Student: Which surface of the target does this nanobody cover?

Tutor: A mostly helical face of a TubC N-terminal docking domain-containing protein from Pseudorhodoferax, where acidic side chains lie beside a hydrophobic patch.

Student: Here are the sequences, numbered sequentially rather than by an antibody scheme.

Target: MTADRVCKLVFDAGMTMHADGAELVLKPAAKLTAELRALLVKHKADLLDFIRQADMLTAETLARAMAVCDRHDDSDQAREDMRREVIETPAHLKADLLEHFRQAYPGPGA

Starting binder: QVQLVESGGGLVQAGGSLRLSCAASGSIFNIFAMGWYRQAPGKQRELVAAIYSDDSIKYADSVKGRFTLSRDNAKNTVYLQMNSLKPEDTAVYYCNVLQRRRYWGQGTQVTVSS

Predicted complex (target, then binder):
Amino acid sequence: MTADRVCKLVFDAGMTMHADGAELVLKPAAKLTAELRALLVKHKADLLDFIRQADMLTAETLARAMAVCDRHDDSDQAREDMRREVIETPAHLKADLLEHFRQAYPGPGA
Amino acid sequence: QVQLVESGGGLVQAGGSLRLSCAASGSIFNIFAMGWYRQAPGKQRELVAAIYSDDSIKYADSVKGRFTLSRDNAKNTVYLQMNSLKPEDTAVYYCNVLQRRRYWGQGTQVTVSS
Repeated sequence: MTADRVCKLVFDAGMTMHADGAELVLKPAAKLTAELRALLVKHKADLLDFIRQADMLTAETLARAMAVCDRHDDSDQAREDMRREVIETPAHLKADLLEHFRQAYPGPGA
Repeated sequence: QVQLVESGGGLVQAGGSLRLSCAASGSIFNIFAMGWYRQAPGKQRELVAAIYSDDSIKYADSVKGRFTLSRDNAKNTVYLQMNSLKPEDTAVYYCNVLQRRRYWGQGTQVTVSS
């Protein structure tokens, strides 16, 4: 099972998951079933790598999202709502969100 | 370019149910997320539920287990089934779509009486 599929399973179970150093942090822990815990233990290293790689996309994604807000002269609240959306997008979707913005604004010379 | 039409709000007694609908129309392509925010008087607007392009669904902790978000892809419509309503759920509920930019509906009032 791939790391992005495990991230989706965690998210669909109603939990958030993030990396804190060498640890996976899940909330709320009460929703963690024995089966899902076993998957997290088995795939821990791959999950940490995947989450860290997804988080590295956040800076570019935020920059592109703010450029969209600038193009439309969005309010401060609309900008904050957009920042929160980018940050809170689940790890298994962060690359898709970046690609979504890349397609809308392909680059400075486009 | 994207228009959102919300329906289904109203007055209901605590413990009751409502179903909100939001239809997106206009220049529709590659919708990343659709969902609902709410704002009560004197409070910040908060996420209620969102469905992503891969059918992943996020719920606010305060509504999880009581509210269900679903989508009809053929109609670009999302539904929010709200069960076991509490007075604390009283708010204006806003439909929201993220495409290239974020689009908002005009809001529908939900009032839950005790």

How are mutants judged?

Tutor: Structures and outcomes are computed, not measured, with rankings reflecting how a predictive model rates each interface. Every mutation is in the binder, and each mutant is compared with the parent sequence, the best design so far.

Student: What do Tyr52Arg in CDR2 and Leu98Ser in CDR3 do?

Tutor: The mutant ranks lower. Tyr52 rests on target Pro90 and Leu93, and Leu98 on target Met82 and Glu85. Charged or small polar replacements may sacrifice that packing, but there is no reliable pose to confirm it.

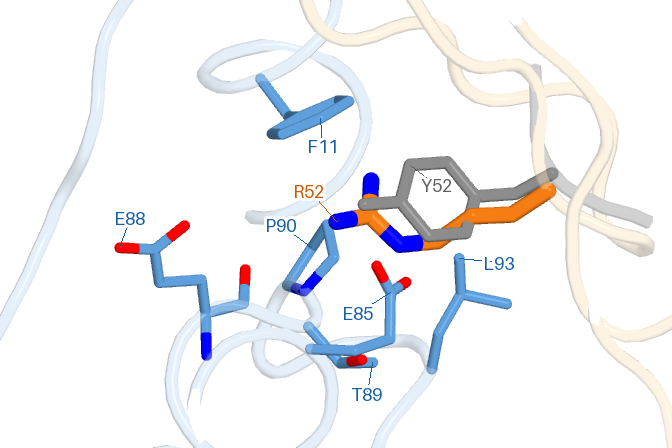
Tyr52Arg overlaid on the parent pose, with the old side chain gray, the new one orange, and target residues, including Pro90 and Leu93, blue. These views use one predicted model apiece and draw its polar contacts as dashes; the text goes by what most predictions agree on, which may be fewer bonds.

Student: And Asp54Ser in CDR2 with Arg100Lys in CDR3?

Tutor: A predicted loss. Asp54 hydrogen-bonds to target His92, while Arg100 lies against target Ala104. Serine may be too short for that bond, though the new contacts are uncertain.

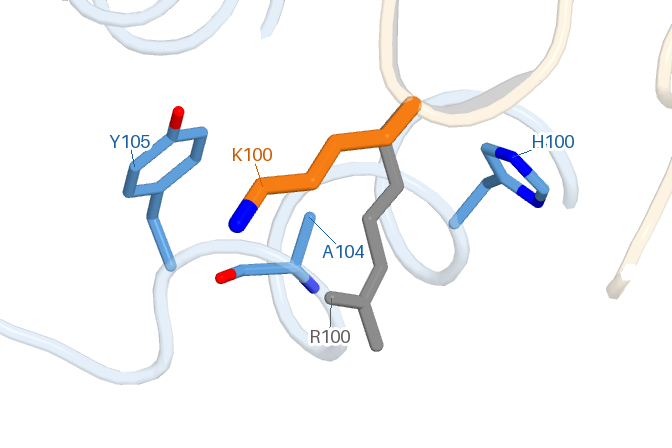
Arg100Lys on the parent pose, near target His100, Ala104 and Tyr105.

Student: What about Asn30Asp in CDR1 with Arg100Tyr?

Tutor: It ranks lower. Asn30 makes a backbone hydrogen bond with target His100, which aspartate could in principle keep, just as tyrosine could still meet target Ala104. With the mutant's placement unresolved, the contacts offer no explanation.

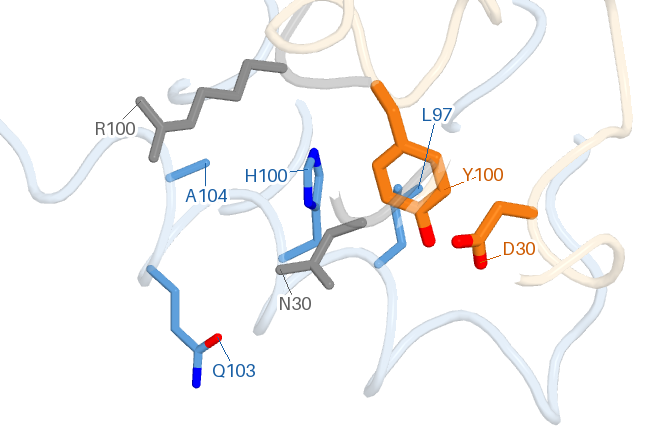
Arg100Tyr and Asn30Asp with target Leu97, His100, Gln103 and Ala104.

Student: How do Phe32Ile in CDR1 and Tyr52Leu fare?

Tutor: They bring a predicted loss. Phe32 covers target Thr89, Asp96 and Leu97. Both replacements stay hydrophobic but lack a flat ring, so shape may matter, although no dependable pose emerges.

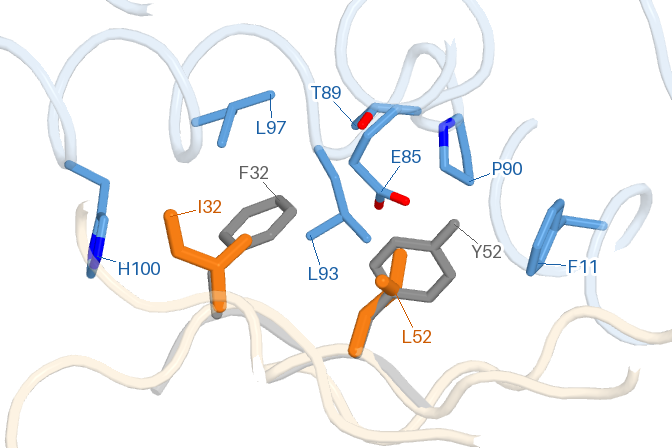
Phe32Ile and Tyr52Leu on the parent pose, near target Pro90, Leu93 and Leu97.

Student: Ile31Thr with Phe32Asn, both in CDR1?

Tutor: This mutant ranks higher and becomes the parent sequence. Position 31 has no steady contact before or after, Asn32 gives up the ring's packing, and Leu98 leaves target Met82. Elsewhere, binder Tyr37 and Ser56 gain hydrogen bonds to target Glu85 and Asp12 respectively, and Asp54 gains a salt bridge to target Lys8. These may compensate, but neither mutation can be credited alone.

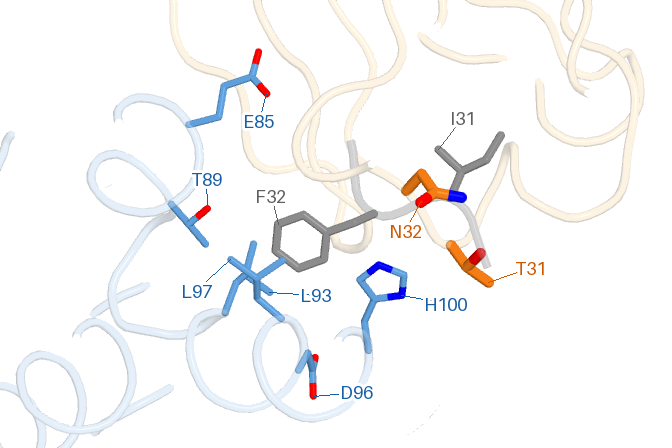
Phe32Asn and Ile31Thr with target Thr89, Asp96, Leu97 and His100.

Student: What comes of Asn32Phe with neighboring Ala33Ser?

Tutor: A large predicted loss. Neither parent residue holds a steady contact and the mutant cannot be placed reliably, so the contacts leave this unexplained.

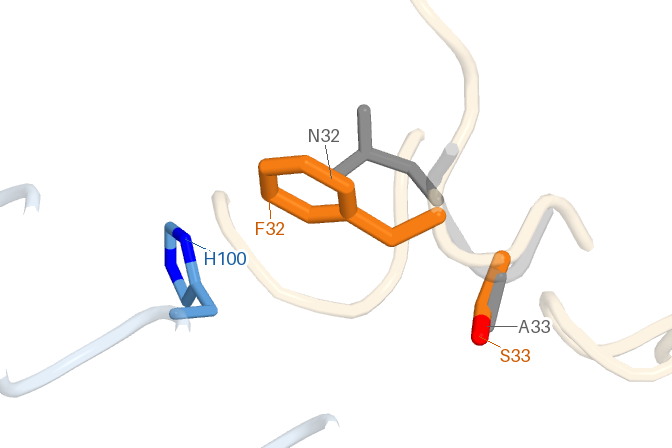
Asn32Phe and Ala33Ser on the parent pose, near target His100.

Student: And Ser56Asn with Ile57Val in CDR2?

Tutor: That ranks far lower. Ser56 hydrogen-bonds to target Lys8, Asp12 and His92, whereas Ile57 only grazes the target. A longer amide may not fit the hydroxyl's network, though the new geometry is unknown.

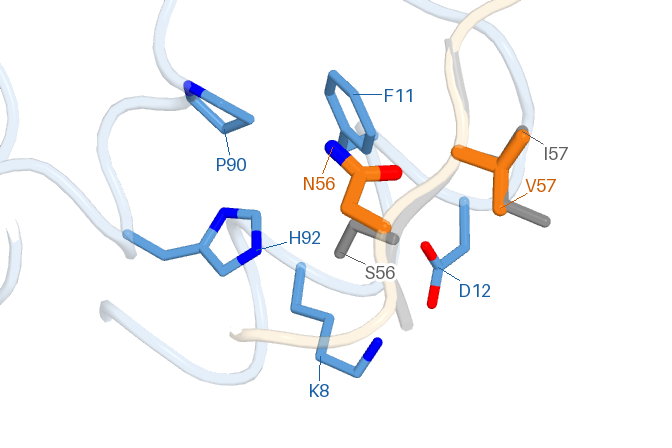
Ser56Asn and Ile57Val on the parent pose, near target Lys8, Asp12 and His92.

Student: What about Asp54Asn with Arg101Phe in CDR3?

Tutor: The predicted loss is large, and no clear pose emerges. Asparagine lacks the charge for the salt bridge to target Lys8, and phenylalanine cannot make arginine's hydrogen bond to target His72. Either could matter.

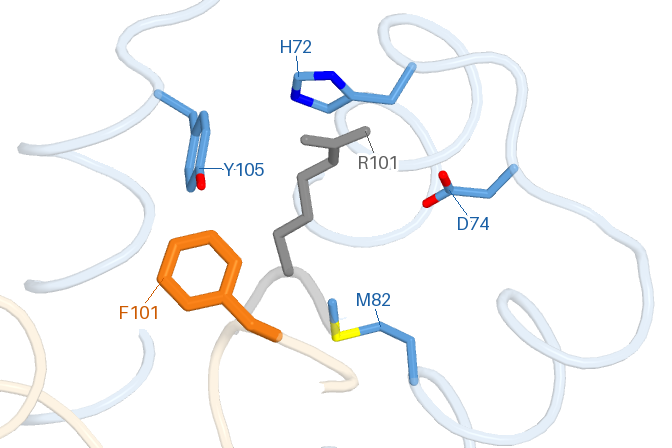
Arg101Phe on the parent pose, near target His72 and Asp74.

Student: Asp54Tyr with Gln99Asn in CDR3?

Tutor: It ranks much lower. Tyrosine replaces the charge facing target Lys8 with bulk. Gln99 hydrogen-bonds to target Thr89 and leans on Leu97, which a shorter amide might not reach. The mutant's own contacts are unresolved.

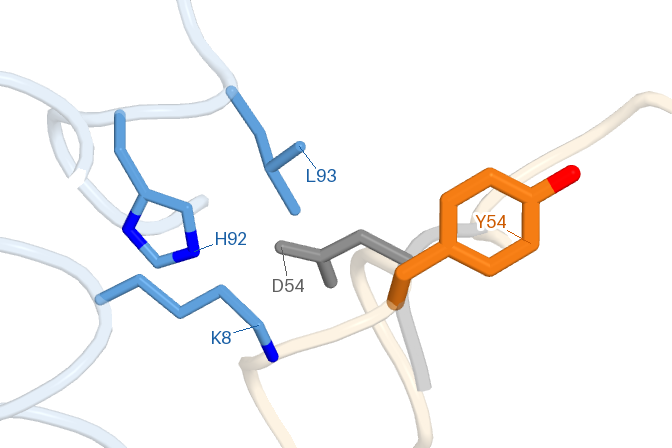
Asp54Tyr on the parent pose, near target Lys8, His92 and Leu93.

Student: How about Ser56Trp and Leu98Asn?

Tutor: They give a large predicted loss. Tryptophan may crowd serine's polar site beside target Phe11, and asparagine may pack less well than leucine against target Glu85. No trustworthy pose settles it.

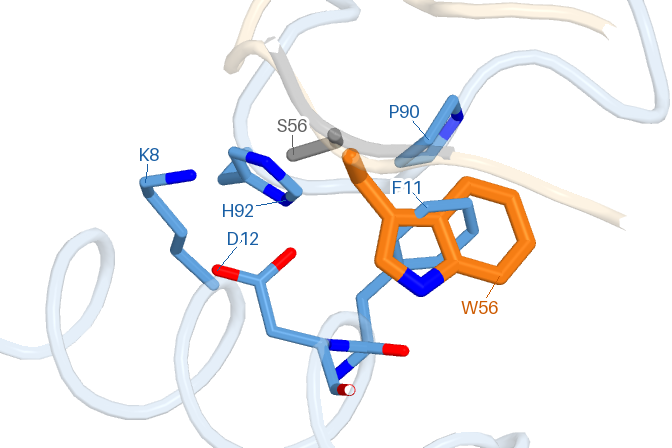
Ser56Trp on the parent pose, near target Phe11, Asp12 and His92.

Student: What do Ile57Glu and Leu98Asp do?

Tutor: The mutant ranks far lower, its placement uncertain. Ile57 sits near target Asp12 and Leu98 against target Glu85, so both new carboxylates could meet repulsion.

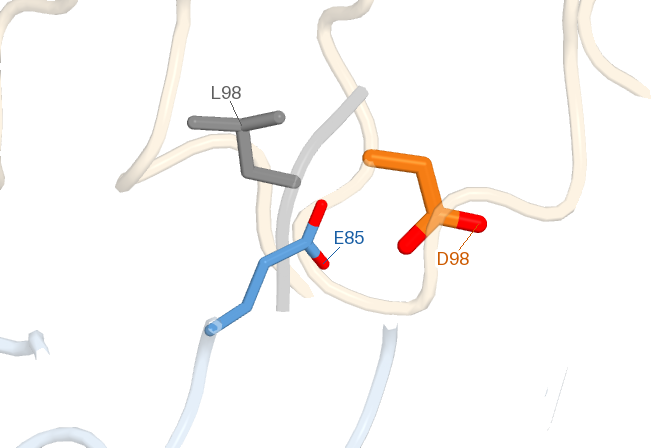
Leu98Asp on the parent pose, near target Glu85.

Student: And Leu98Lys with Arg102Lys, both in CDR3?

Tutor: Also a large predicted loss, without a credible pose. Arg102 forms salt bridges with target Asp81 and Glu85. Lysine keeps the charge but may not span both acids as arginine's broad tip does, and position 98 may prefer a nonpolar side chain.

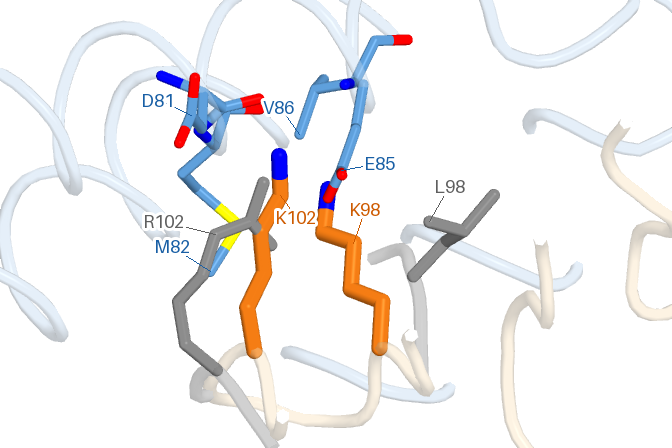
Arg102Lys and Leu98Lys on the parent pose, near target Asp81, Met82 and Glu85.

Student: Tyr52Ser with Asp55Asn in CDR2?

Tutor: This ranks much lower. Tyr52 now lies across target Phe11, Pro90 and Leu93, while Asp55 merely brushes target Lys8. Serine would probably leave that hydrophobic patch uncovered, though the new arrangement is unclear.

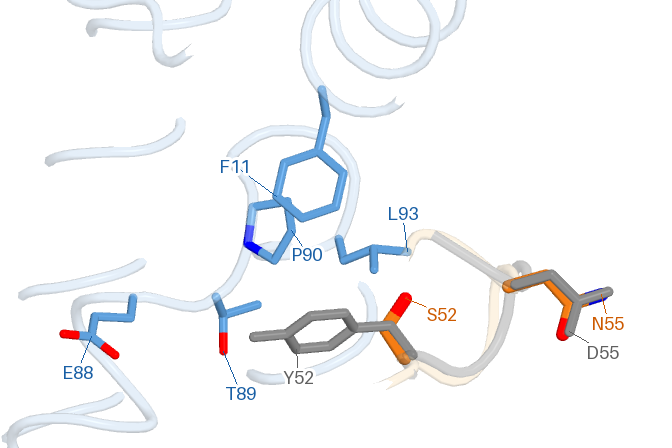
Tyr52Ser and Asp55Asn on the parent pose, near target Phe11, Pro90 and Leu93.

Student: What happens with Tyr52Lys and Lys58Thr, also in CDR2?

Tutor: A steep predicted loss, with no settled pose. Threonine cannot keep Lys58's salt bridge to target Glu88, and Lys52 would bring a charge to the hydrophobic patch. Both may contribute.

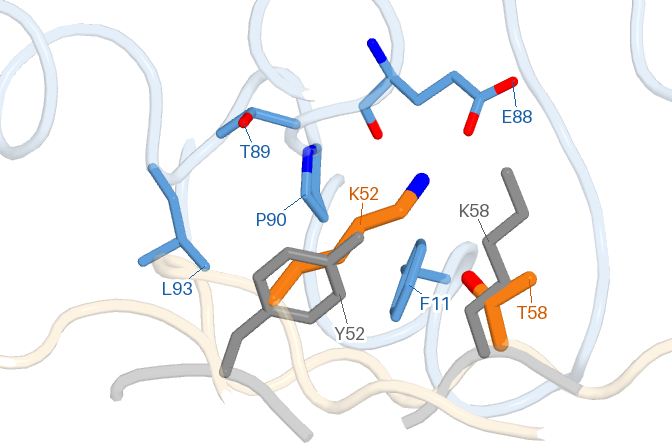
Tyr52Lys and Lys58Thr on the parent pose, near target Glu88, Pro90 and Leu93.

Student: And Tyr52Lys with Ile57Val?

Tutor: It too ranks far lower and cannot be placed with confidence. Lys58 remains, which points toward the loss of the ring over target Pro90 and Leu93, but Ile57Val is never tested alone.

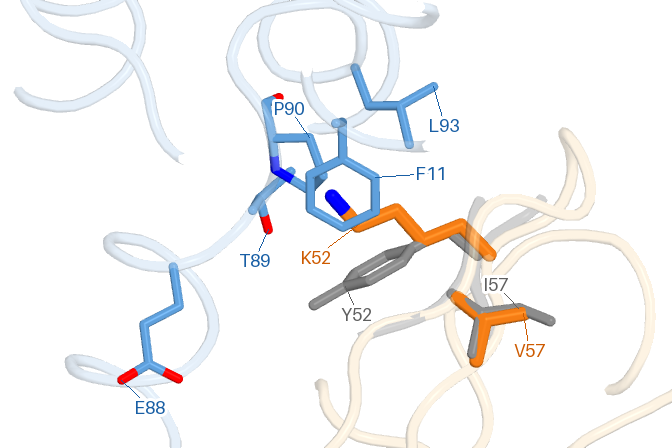
Tyr52Lys and Ile57Val on the parent pose, near target Phe11, Pro90 and Leu93.

Student: What about Phe29Ser with Asn32Phe in CDR1?

Tutor: A large predicted gain, making this the parent sequence. Unlike Asn32, Phe32 nestles against target Asp96, Leu97 and His100, while position 29 has no steady contact either way. The pose shifts: in the binder's framework, Tyr37 meets target Asp81, Gln39 hydrogen-bonds to target Gln77, and Arg45 packs against that glutamine. Tyr37 loses its bond to target Glu85, Tyr52 leaves target Phe11, and Asp54 loses its salt bridge.

Since Asn32Phe loses heavily alongside Ala33Ser, the ring's value seems to depend on the surrounding loop.

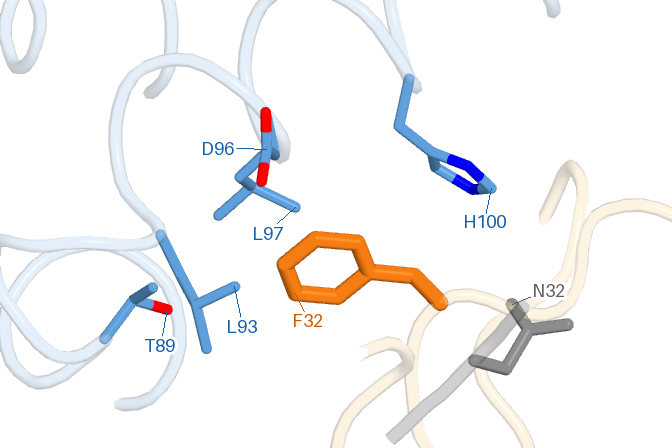
Asn32Phe with target Asp96, Leu97 and His100.

Student: How do Phe32Asn and Ser56Thr fare?

Tutor: The mutant ranks far lower. Asn32 touches target His100 but loses Asp96 and Leu97. Thr56 keeps serine's contacts and adds target Lys8 and Leu93. Binder Tyr37 swaps target Asp81 for Glu85, Gln39 loses its bond, and binder Lys64 nears the like-charged target Lys31. Reduced packing may outweigh the additions here, although Phe32Asn is part of a gain in another background.

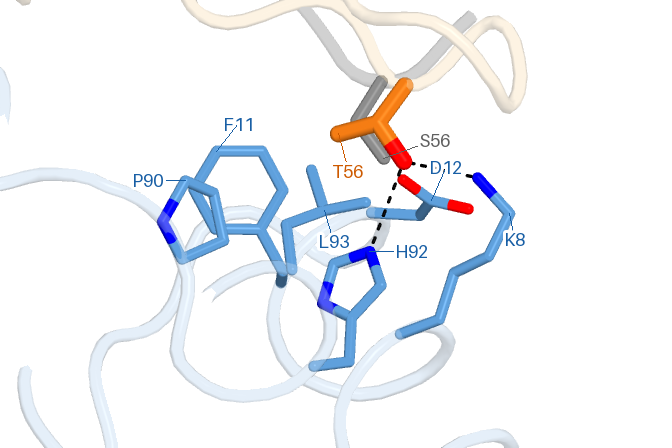
Ser56Thr with target Lys8, Phe11, His92 and Leu93.

Student: Asp54Gly with Arg100Leu?

Tutor: The predicted loss is large. Leu100 keeps target Ala104 and adds Phe101, and Ser56 gains a bond to target Asp12. However, glycine forfeits the bond to target His92 and the packing on Leu93, Leu98 leaves target Phe101, and the Tyr37 and Gln39 contacts disappear. The additions apparently cannot make up for this.

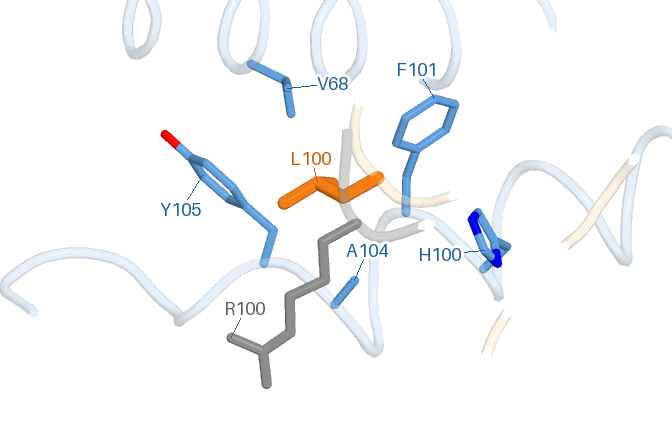
Arg100Leu with target His100, Phe101 and Ala104.

Student: And Asn30His with Phe32Tyr?

Tutor: It ranks much lower. Tyr32 keeps the ring's packing and adds a hydrogen bond to the backbone of target Leu93. But His30 loses the backbone bond with target His100, and the Tyr37 and Gln39 contacts vanish again, perhaps because the binder sits differently.

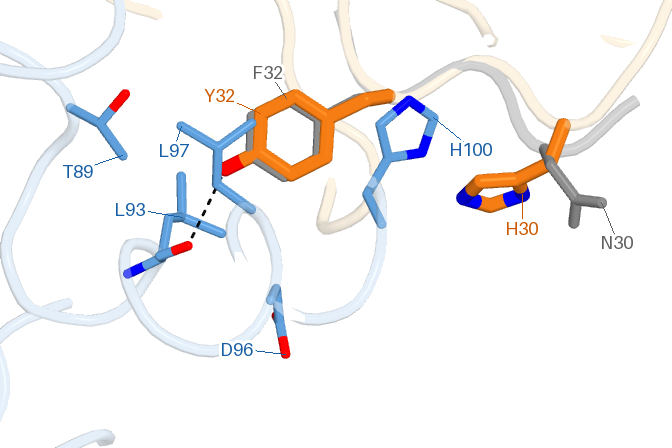
Phe32Tyr and Asn30His with target Leu93, Asp96, Leu97 and His100.

Student: Which design ranks highest overall?

Tutor: The one from Phe29Ser with Asn32Phe: QVQLVESGGGLVQAGGSLRLSCAASGSISNTFAMGWYRQAPGKQRELVAAIYSDDSIKYADSVKGRFTLSRDNAKNTVYLQMNSLKPEDTAVYYCNVLQRRRYWGQGTQVTVSS

It ranks far higher than the start, yet differs only by Phe29Ser and Ile31Thr, because position 32 returns to phenylalanine. Neither changed residue steadily contacts the target, so the predicted gain is presumably indirect, perhaps through the shape of CDR1.

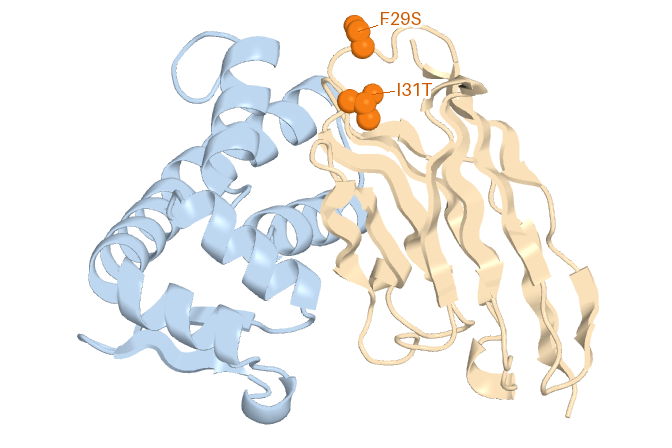
The final complex, with the target pale blue, the binder pale orange, and the Phe29Ser and Ile31Thr side chains as orange spheres.

Student: So what does this target want from a binder?

Tutor: The predictions favor hydrophobic packing bordered by polar contacts, though paired mutations leave individual preferences tentative. Binder Phe32 covers target Asp96, Leu97 and His100, best with small polar residues at 29 and 31. Aromatic Tyr52 covers target Pro90 and Leu93, and nonpolar Leu98 meets target Met82 and Phe101.

Around them, compact Asp54 and Ser56 hydrogen-bond to target His92, while Asn30 and Gln99 make backbone bonds with target His100. Positive Arg45, Lys58, Arg101 and Arg102 pair with target Asp81, Glu88, Asp74 and Glu85 respectively, and framework Tyr37, Gln39 and Trp104 engage the area around target Gln77 and Asp81.

The predictions disfavor removing the ring at binder position 52, replacing Asp54, enlarging Ser56, or making position 98 polar or charged. They also argue against adding a local contact at the cost of the framework's fit.